Side-chain requirements for a minibinder against a MarR family regulator

The site on this MarR family transcriptional regulator from Eubacteriales posed a problem of mixed chemistry. Its largely helical surface interspersed aromatic and aliphatic side chains with arginines, glutamates and amides, so a binder had to cover nonpolar patches while accommodating the polar groups beside them. All structures and binding effects described here were predicted by computation, and none is an experimental finding.

The target sequence was: MNSRTELLFGIRRIVKFYELLLKPVCLQYGLSHMEAEILAFLHNNPGRDTASDIVELRMFKKGNVSQAADSLIERGFLTRERDLGDRRKSHLHLTEASQEILREIERARLSFQAQLFSGFSEDEYQLFQSLNSRIFENALTGLENKGGHTKHKSRIQSSNSKE

The starting design, a 90-residue minibinder, was: IKFLDKKSPEGQRYLEGALETFEGLHDAIMRYKREIEEAKGDEEEQKRLNRLLDASLVAFASTFIVLFALGDAYRRGQAKYLYERVAAAF

Here is the predicted structure of the unmutated complex.
Amino acid sequence: MNSRTELLFGIRRIVKFYELLLKPVCLQYGLSHMEAEILAFLHNNPGRDTASDIVELRMFKKGNVSQAADSLIERGFLTRERDLGDRRKSHLHLTEASQEILREIERARLSFQAQLFSGFSEDEYQLFQSLNSRIFENALTGLENKGGHTKHKSRIQSSNSKE
Amino acid sequence: IKFLDKKSPEGQRYLEGALETFEGLHDAIMRYKREIEEAKGDEEEQKRLNRLLDASLVAFASTFIVLFALGDAYRRGQAKYLYERVAAAF
Repeated sequence: MNSRTELLFGIRRIVKFYELLLKPVCLQYGLSHMEAEILAFLHNNPGRDTASDIVELRMFKKGNVSQAADSLIERGFLTRERDLGDRRKSHLHLTEASQEILREIERARLSFQAQLFSGFSEDEYQLFQSLNSRIFENALTGLENKGGHTKHKSRIQSSNSKE
Repeated sequence: IKFLDKKSPEGQRYLEGALETFEGLHDAIMRYKREIEEAKGDEEEQKRLNRLLDASLVAFASTFIVLFALGDAYRRGQAKYLYERVAAAF
């Protein structure tokens, strides 16, 4: 098996592991994965609360999003409110009943994070984070050099210039 | 372990850099794959391009882990987008 295939399978295992940890929450509340994703999306993206927003950002099919949203509304986890200016738009609102689900999703996420880095020391984790920063810096330098600019790159740490 | 604080300004800048790098690496990977096909018959150039592709795929996977696990891509609505880019790259 070549190294590219092994790398892809590693990525797929990481995704599958997250899904495995989320599954008990989905089973407990009778949720599909899409229904859980909609709740989490609404919670983490204030101001993006229409079906169109979910379709756009998640690249889901509109019919699937509408069906999942209707199911969540019927079960009391969402409410729907028509847009005052565009009657074809509806805004989705999380209800209090969804807050327990959202806490369980967060618990699963934290467990995923802790387990994914199990056996790492604090120093090892910080090294991983800083090595990724070096990759991000090198990519930025490569983009700038391709644009015709030559820049002297800091060796150790550099502040993000976007500030 | 003290995980990245994705809500802090520093965490946001880190994740913005990760996303820019992820997208830049995706584009580079797709370009290298095309250039490898175009270099058919030039064994030395294909070896050079394949080394660049391999390094880019490793960096891409590392950047994916940052966005997916540290950036909370599932709850931010990015998980499907990221995975589809990974699938296309490989």

In this design, the binder's N-terminal loop lay against target F117 and Y125, and its first helix against target F136. The second helix ran past target R4, I11, V15 and F128, while the third reached target Y18 and E37. Each step introduced one or more changes into the binder and was compared with the template, the best design up to that point.

The first step combined Y14A, F64P and L70F, and amounted to a large downgrade in predicted binding. Binder Y14 had rested on target Q129, S133 and F136, F64 on target I11 and V15, and L70 on target F117 and Y125. The variant could not be placed reliably, so its contacts were unknown. Removing aromatic rings and putting proline inside a helix were plausible causes, but could not be separated.

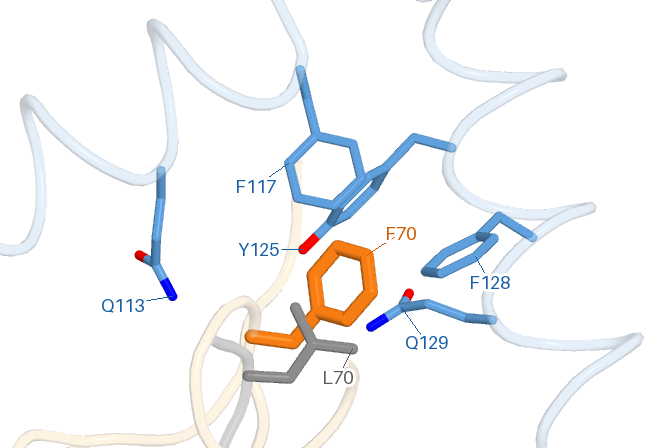
L70F near target F117 and Y125, with the old side chain in gray, the new one in orange and target residues in blue. Here and below, any dashes link polar atoms that lie close in one sampled model; the description keeps to bonds found in a majority of the models.

When L53W was examined, the prediction was enhanced binding. Both leucine and tryptophan lay against target R4 from the second helix, but an indole offers a broader, electron-rich face to an arginine, which may have helped. The binder also shifted, bringing its F60 against target I11 and its L70 away from target F117, so the benefit need not have been local. This variant became the template.

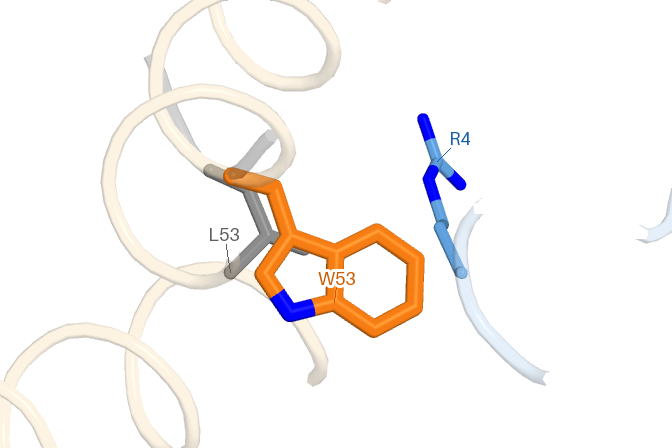
L53W beside target R4.

The Y83A variant was predicted to bind less strongly than the template. In the third helix, the tyrosine had covered target L8, I11 and R12 and hydrogen-bonded to the backbone of L8. Alanine made no lasting contact, and the binder moved. The patch appeared to need a side chain long enough to reach it, and Y83 was retained.

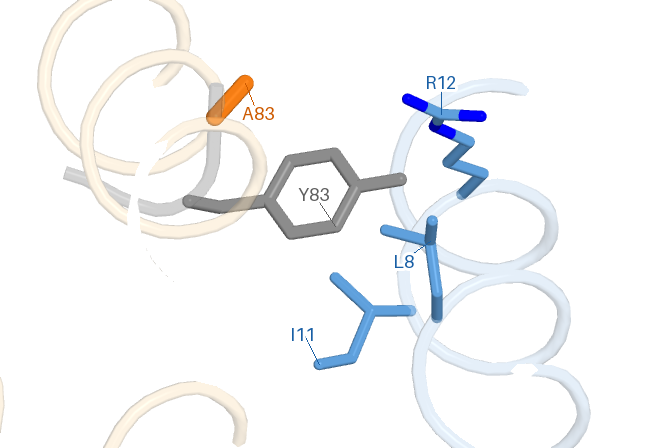
Y83A with target L8, I11 and R12.

After F3M, modelled binding remained comparable. In the N-terminal loop, phenylalanine had touched target Q113, A114, F117 and Y125, whereas methionine kept only F117 and Y125. Nonpolar cover of these aromatic residues was perhaps the essential part, but with no advantage the change was not adopted.

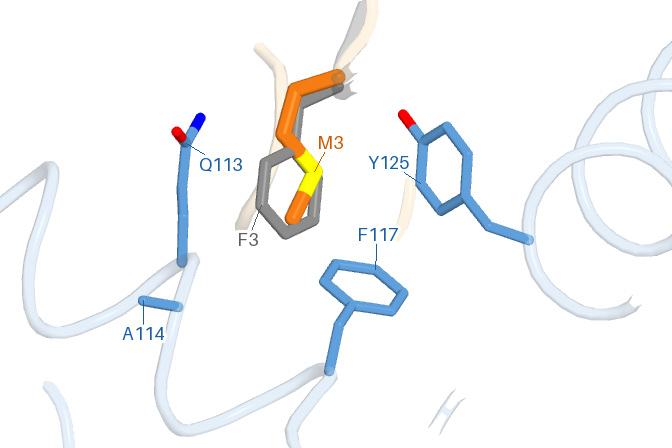
F3M with target Q113, A114, F117 and Y125.

The change L57Y could be regarded as neutral for predicted binding. Tyrosine preserved this second-helix position's contact with target R4 and extended to target L8, while binder K2 lost a backbone hydrogen bond to target Q126. The extra reach brought no evident benefit, and leucine stayed.

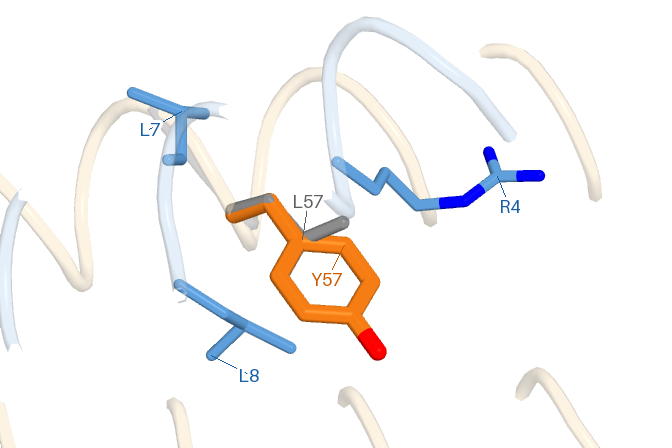
L57Y with target R4, L7 and L8.

For E23R, the prediction was no appreciable effect on binding. Neither glutamate nor arginine at this first-helix position held a persistent contact with the target, which probably explained why charge reversal was tolerated. The template kept E23.

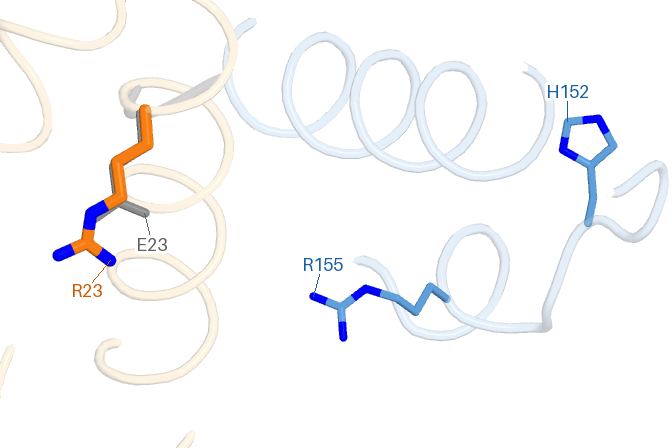
E23R with target H152 and R155.

A variant carrying A18L, L57A and A73L was computed to bind far less strongly than the template. Binder residue 18 still met target F136, and residue 57 still met target R4. At the start of the third helix, however, A73 had sat against target A40 and F41, and leucine found no stable contact. Binder Y14 also lost its hold on target Q129. Crowding at a position suited to a small residue was one possible reading, although no change was isolated. All were discarded.

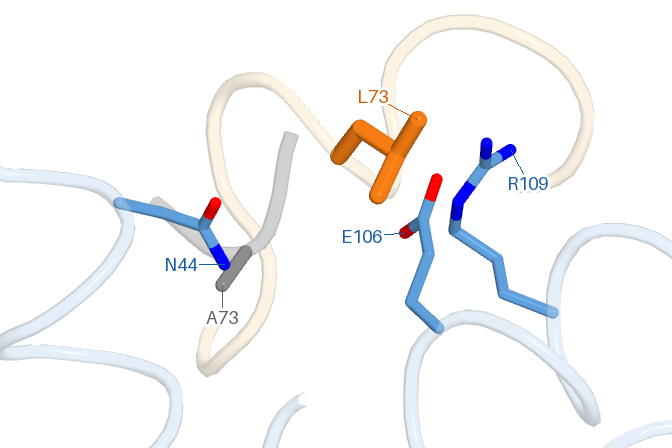
A73L with target N44, E106 and R109, the old binder being superimposed on the new pose.

Following E20N, F68D and A69E, predicted binding deteriorated sharply. Binder position 20 had no stable contact before or after. In the second helix, F68 had spanned target I14, V15, Y18 and F112, of which aspartate retained only F112. Binder A69 had formed a backbone hydrogen bond with target Q113, and glutamate there bonded to target R109, Q113 and Y125. These bonds probably could not repay the loss of a ring and the cost of placing carboxylates on a nonpolar surface. The template was unchanged.

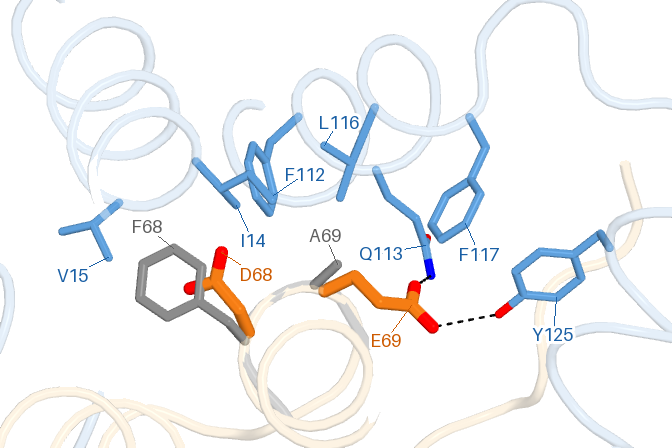
A69E and F68D with target I14, V15, F112, Q113 and Y125.

Together, I1P, K6F and I65T represented an upgrade in predicted binding. At the binder's N-terminus, proline kept the contact with target Y125 and exchanged target F120 for E122. In the same loop, K6 had placed a positive charge near target R109, whereas phenylalanine lay against R109 and target N44 without that repulsion. In the second helix, threonine kept target F128 but released target I14, which binder F64 now reached. Binder A73 also gained a backbone hydrogen bond to target N44. Relief of repulsion was an attractive explanation, but the credit belonged to the set, which was carried forward as the new template.

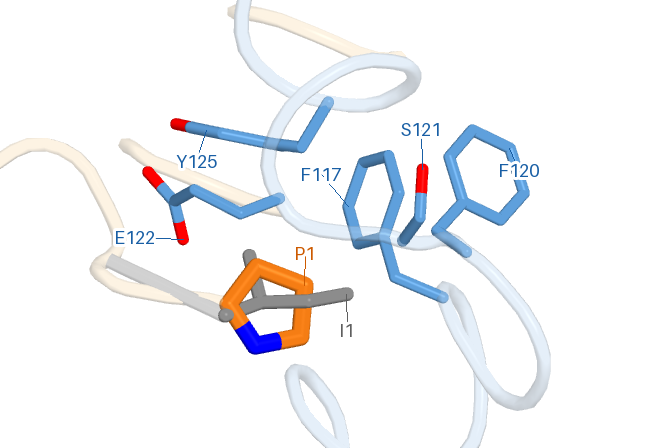
I1P with target F120, E122 and Y125.

The next step examined R76Y, for which reduced binding was predicted. From the third helix, R76 had formed a salt bridge with target E37 and had both rested on and hydrogen-bonded to target Y18. Tyrosine hydrogen-bonded to E37 and touched target R109, but lost Y18 and the charge pairing. Those interactions apparently outweighed the arginine's proximity to the like-charged R109, and R76 was kept.

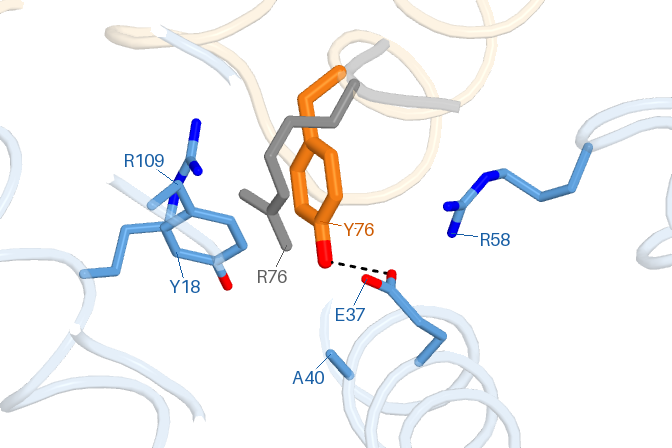
R76Y with target Y18, E37 and R109.

With K2D, L70F and D72N, the binder was expected to hold the target less strongly than the template did. Residue 2 kept its backbone hydrogen bond to target E122, but aspartate now set a negative charge beside that glutamate. Phenylalanine at 70 added target Q113 and F117 to the existing Y125 contact, and loop residue 72 remained against target N44. Binder L4 lost its backbone bond to target Y125, suggesting that repulsion or added bulk had disturbed the N-terminal loop. None of these changes was retained.

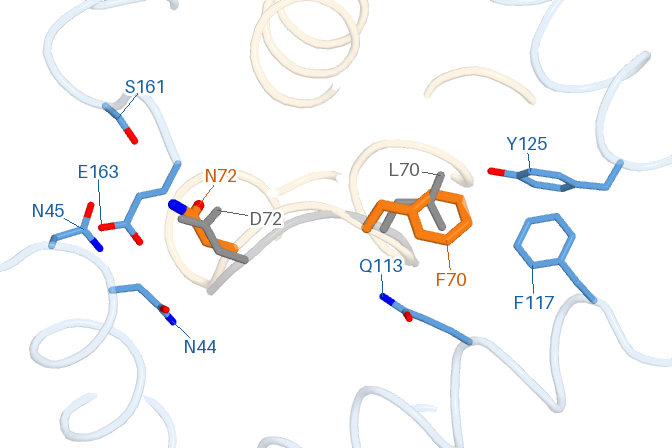
L70F and D72N with target N44, Q113, F117 and Y125.

Modelled binding after Y74H deteriorated greatly. This third-helix tyrosine had lain against target F41, R48 and L57, whereas histidine made only a backbone hydrogen bond to target R58. Binder F3, L4 and F6 lost contacts too. The smaller, more polar ring seemed unable to fill the tyrosine's place, and Y74 remained.

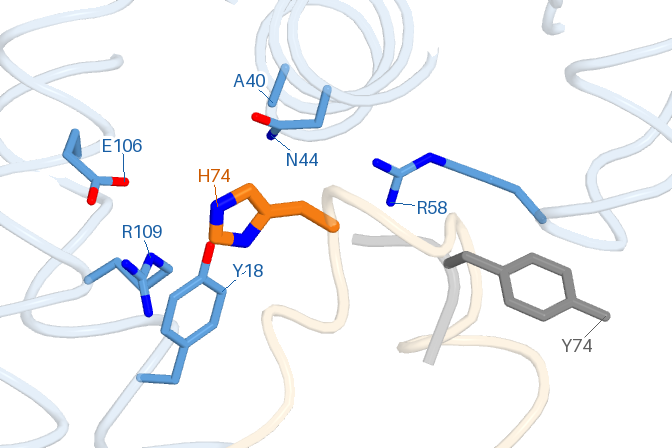
Y74H with target Y18, A40, N44 and R58, the old binder being overlaid on the new pose.

The combination F6Q, L70Y and R76Y was a large downgrade in computed binding. Glutamine at 6 left target R109 and only grazed target N44. Tyrosine at 70 spread over target Q113, F117 and Y125, hydrogen-bonding to the last. Tyrosine at 76 touched target Y18 and bonded to target H33 and E37, but without the salt bridge. Since R76Y alone had been unfavorable, it probably contributed, while the shares of the others were unresolved. The template stood.

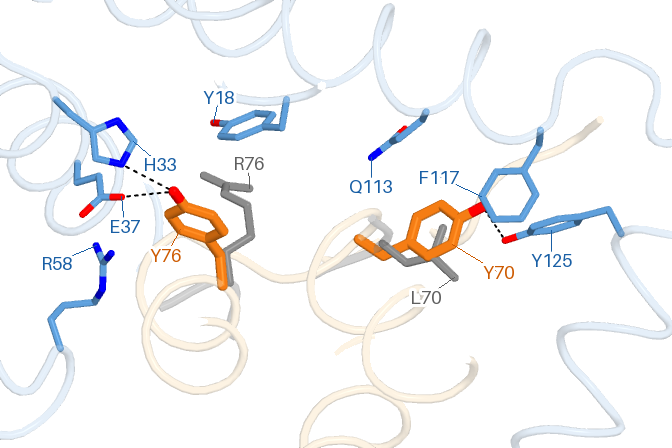
R76Y and L70Y with target Y18, H33, E37, F117 and Y125.

Examined alone, F6H was predicted to make little difference to binding. Histidine only brushed target N44 and R109, against which phenylalanine had packed. Close packing here therefore seemed dispensable, consistent with the idea that losing the lysine's charge had mattered more than gaining phenylalanine. The template kept F6.

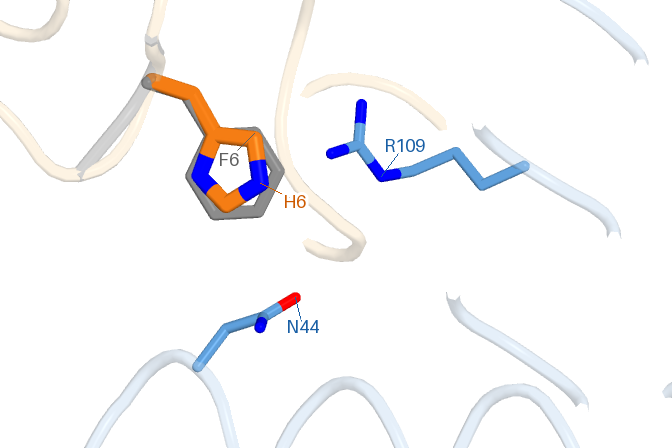
F6H with target N44 and R109.

The R76M variant was predicted to bind far less strongly than the template. Methionine touched target Y18 and R109 but offered neither the salt bridge to target E37 nor the hydrogen bond to Y18, and contacts of the binder's N-terminal loop were also lost. The heavier penalty than with tyrosine, which could still bond to E37, suggested that this carboxylate needed a polar partner. Arginine was again retained.

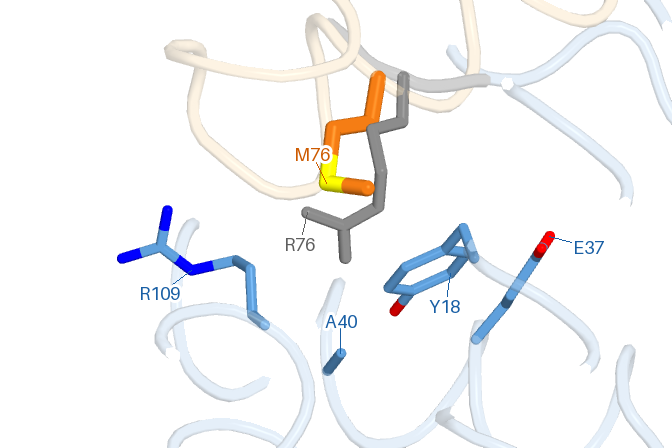
R76M with target Y18, E37 and R109.

After S62L, A69V and R76H, predicted binding fell steeply. In the second helix, leucine at 62 traded a hydrogen bond with target N132 for packing on target F128. Valine at 69 kept alanine's contacts with target F112 and Q113 and added target L116. Histidine at 76 still touched target Y18 but no longer engaged target E37. Added nonpolar contact apparently failed to replace the polar pairings, although individual effects could not be distinguished, and the set was rejected.

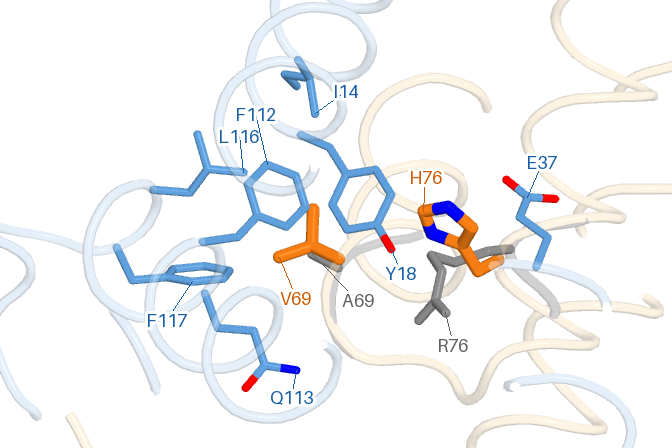
A69V and R76H with target Y18, E37, F112, Q113 and L116.

The best design overall carried I1P, K6F, L53W and I65T. It was predicted to bind better than the starting design, and its interface was modelled with confidence.

Its sequence was: PKFLDFKSPEGQRYLEGALETFEGLHDAIMRYKREIEEAKGDEEEQKRLNRLWDASLVAFASTFTVLFALGDAYRRGQAKYLYERVAAAF

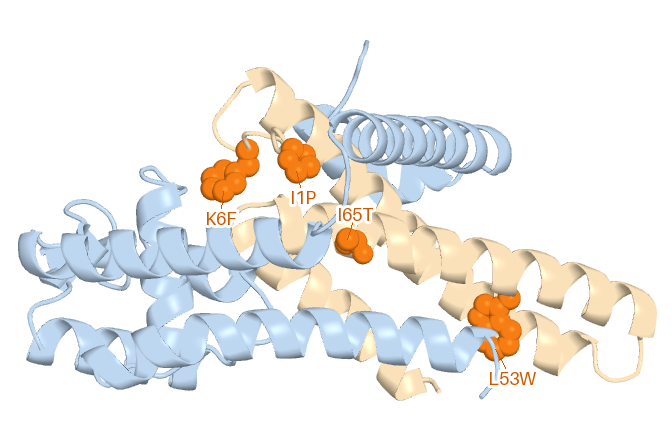
The final complex, with the target in pale blue, the binder in pale orange and side chains differing from the start as orange spheres.

Taken together, the predictions favored large aromatic side chains at several binder positions: tryptophan at 53 against target R4, tyrosine at 74 against target F41, R48 and L57, and tyrosine at 83 over target L8, I11 and R12. They also favored arginine at 76, paired with target E37 and Y18. Binder Y14, F64 and F68 covered nonpolar patches, S62 bonded to target N132, and A69 and A73 fitted closely, but support for keeping these came only from combined changes. Position 3 accepted phenylalanine or methionine, position 57 leucine or tyrosine, and position 23 either charge, while position 6 appeared best left uncharged. The predictions argued against shrinking the tyrosines or replacing R76 and, more tentatively, against proline within the second helix, carboxylates at 68 and 69, extra bulk at 70 or 73, and an acidic residue beside target E122.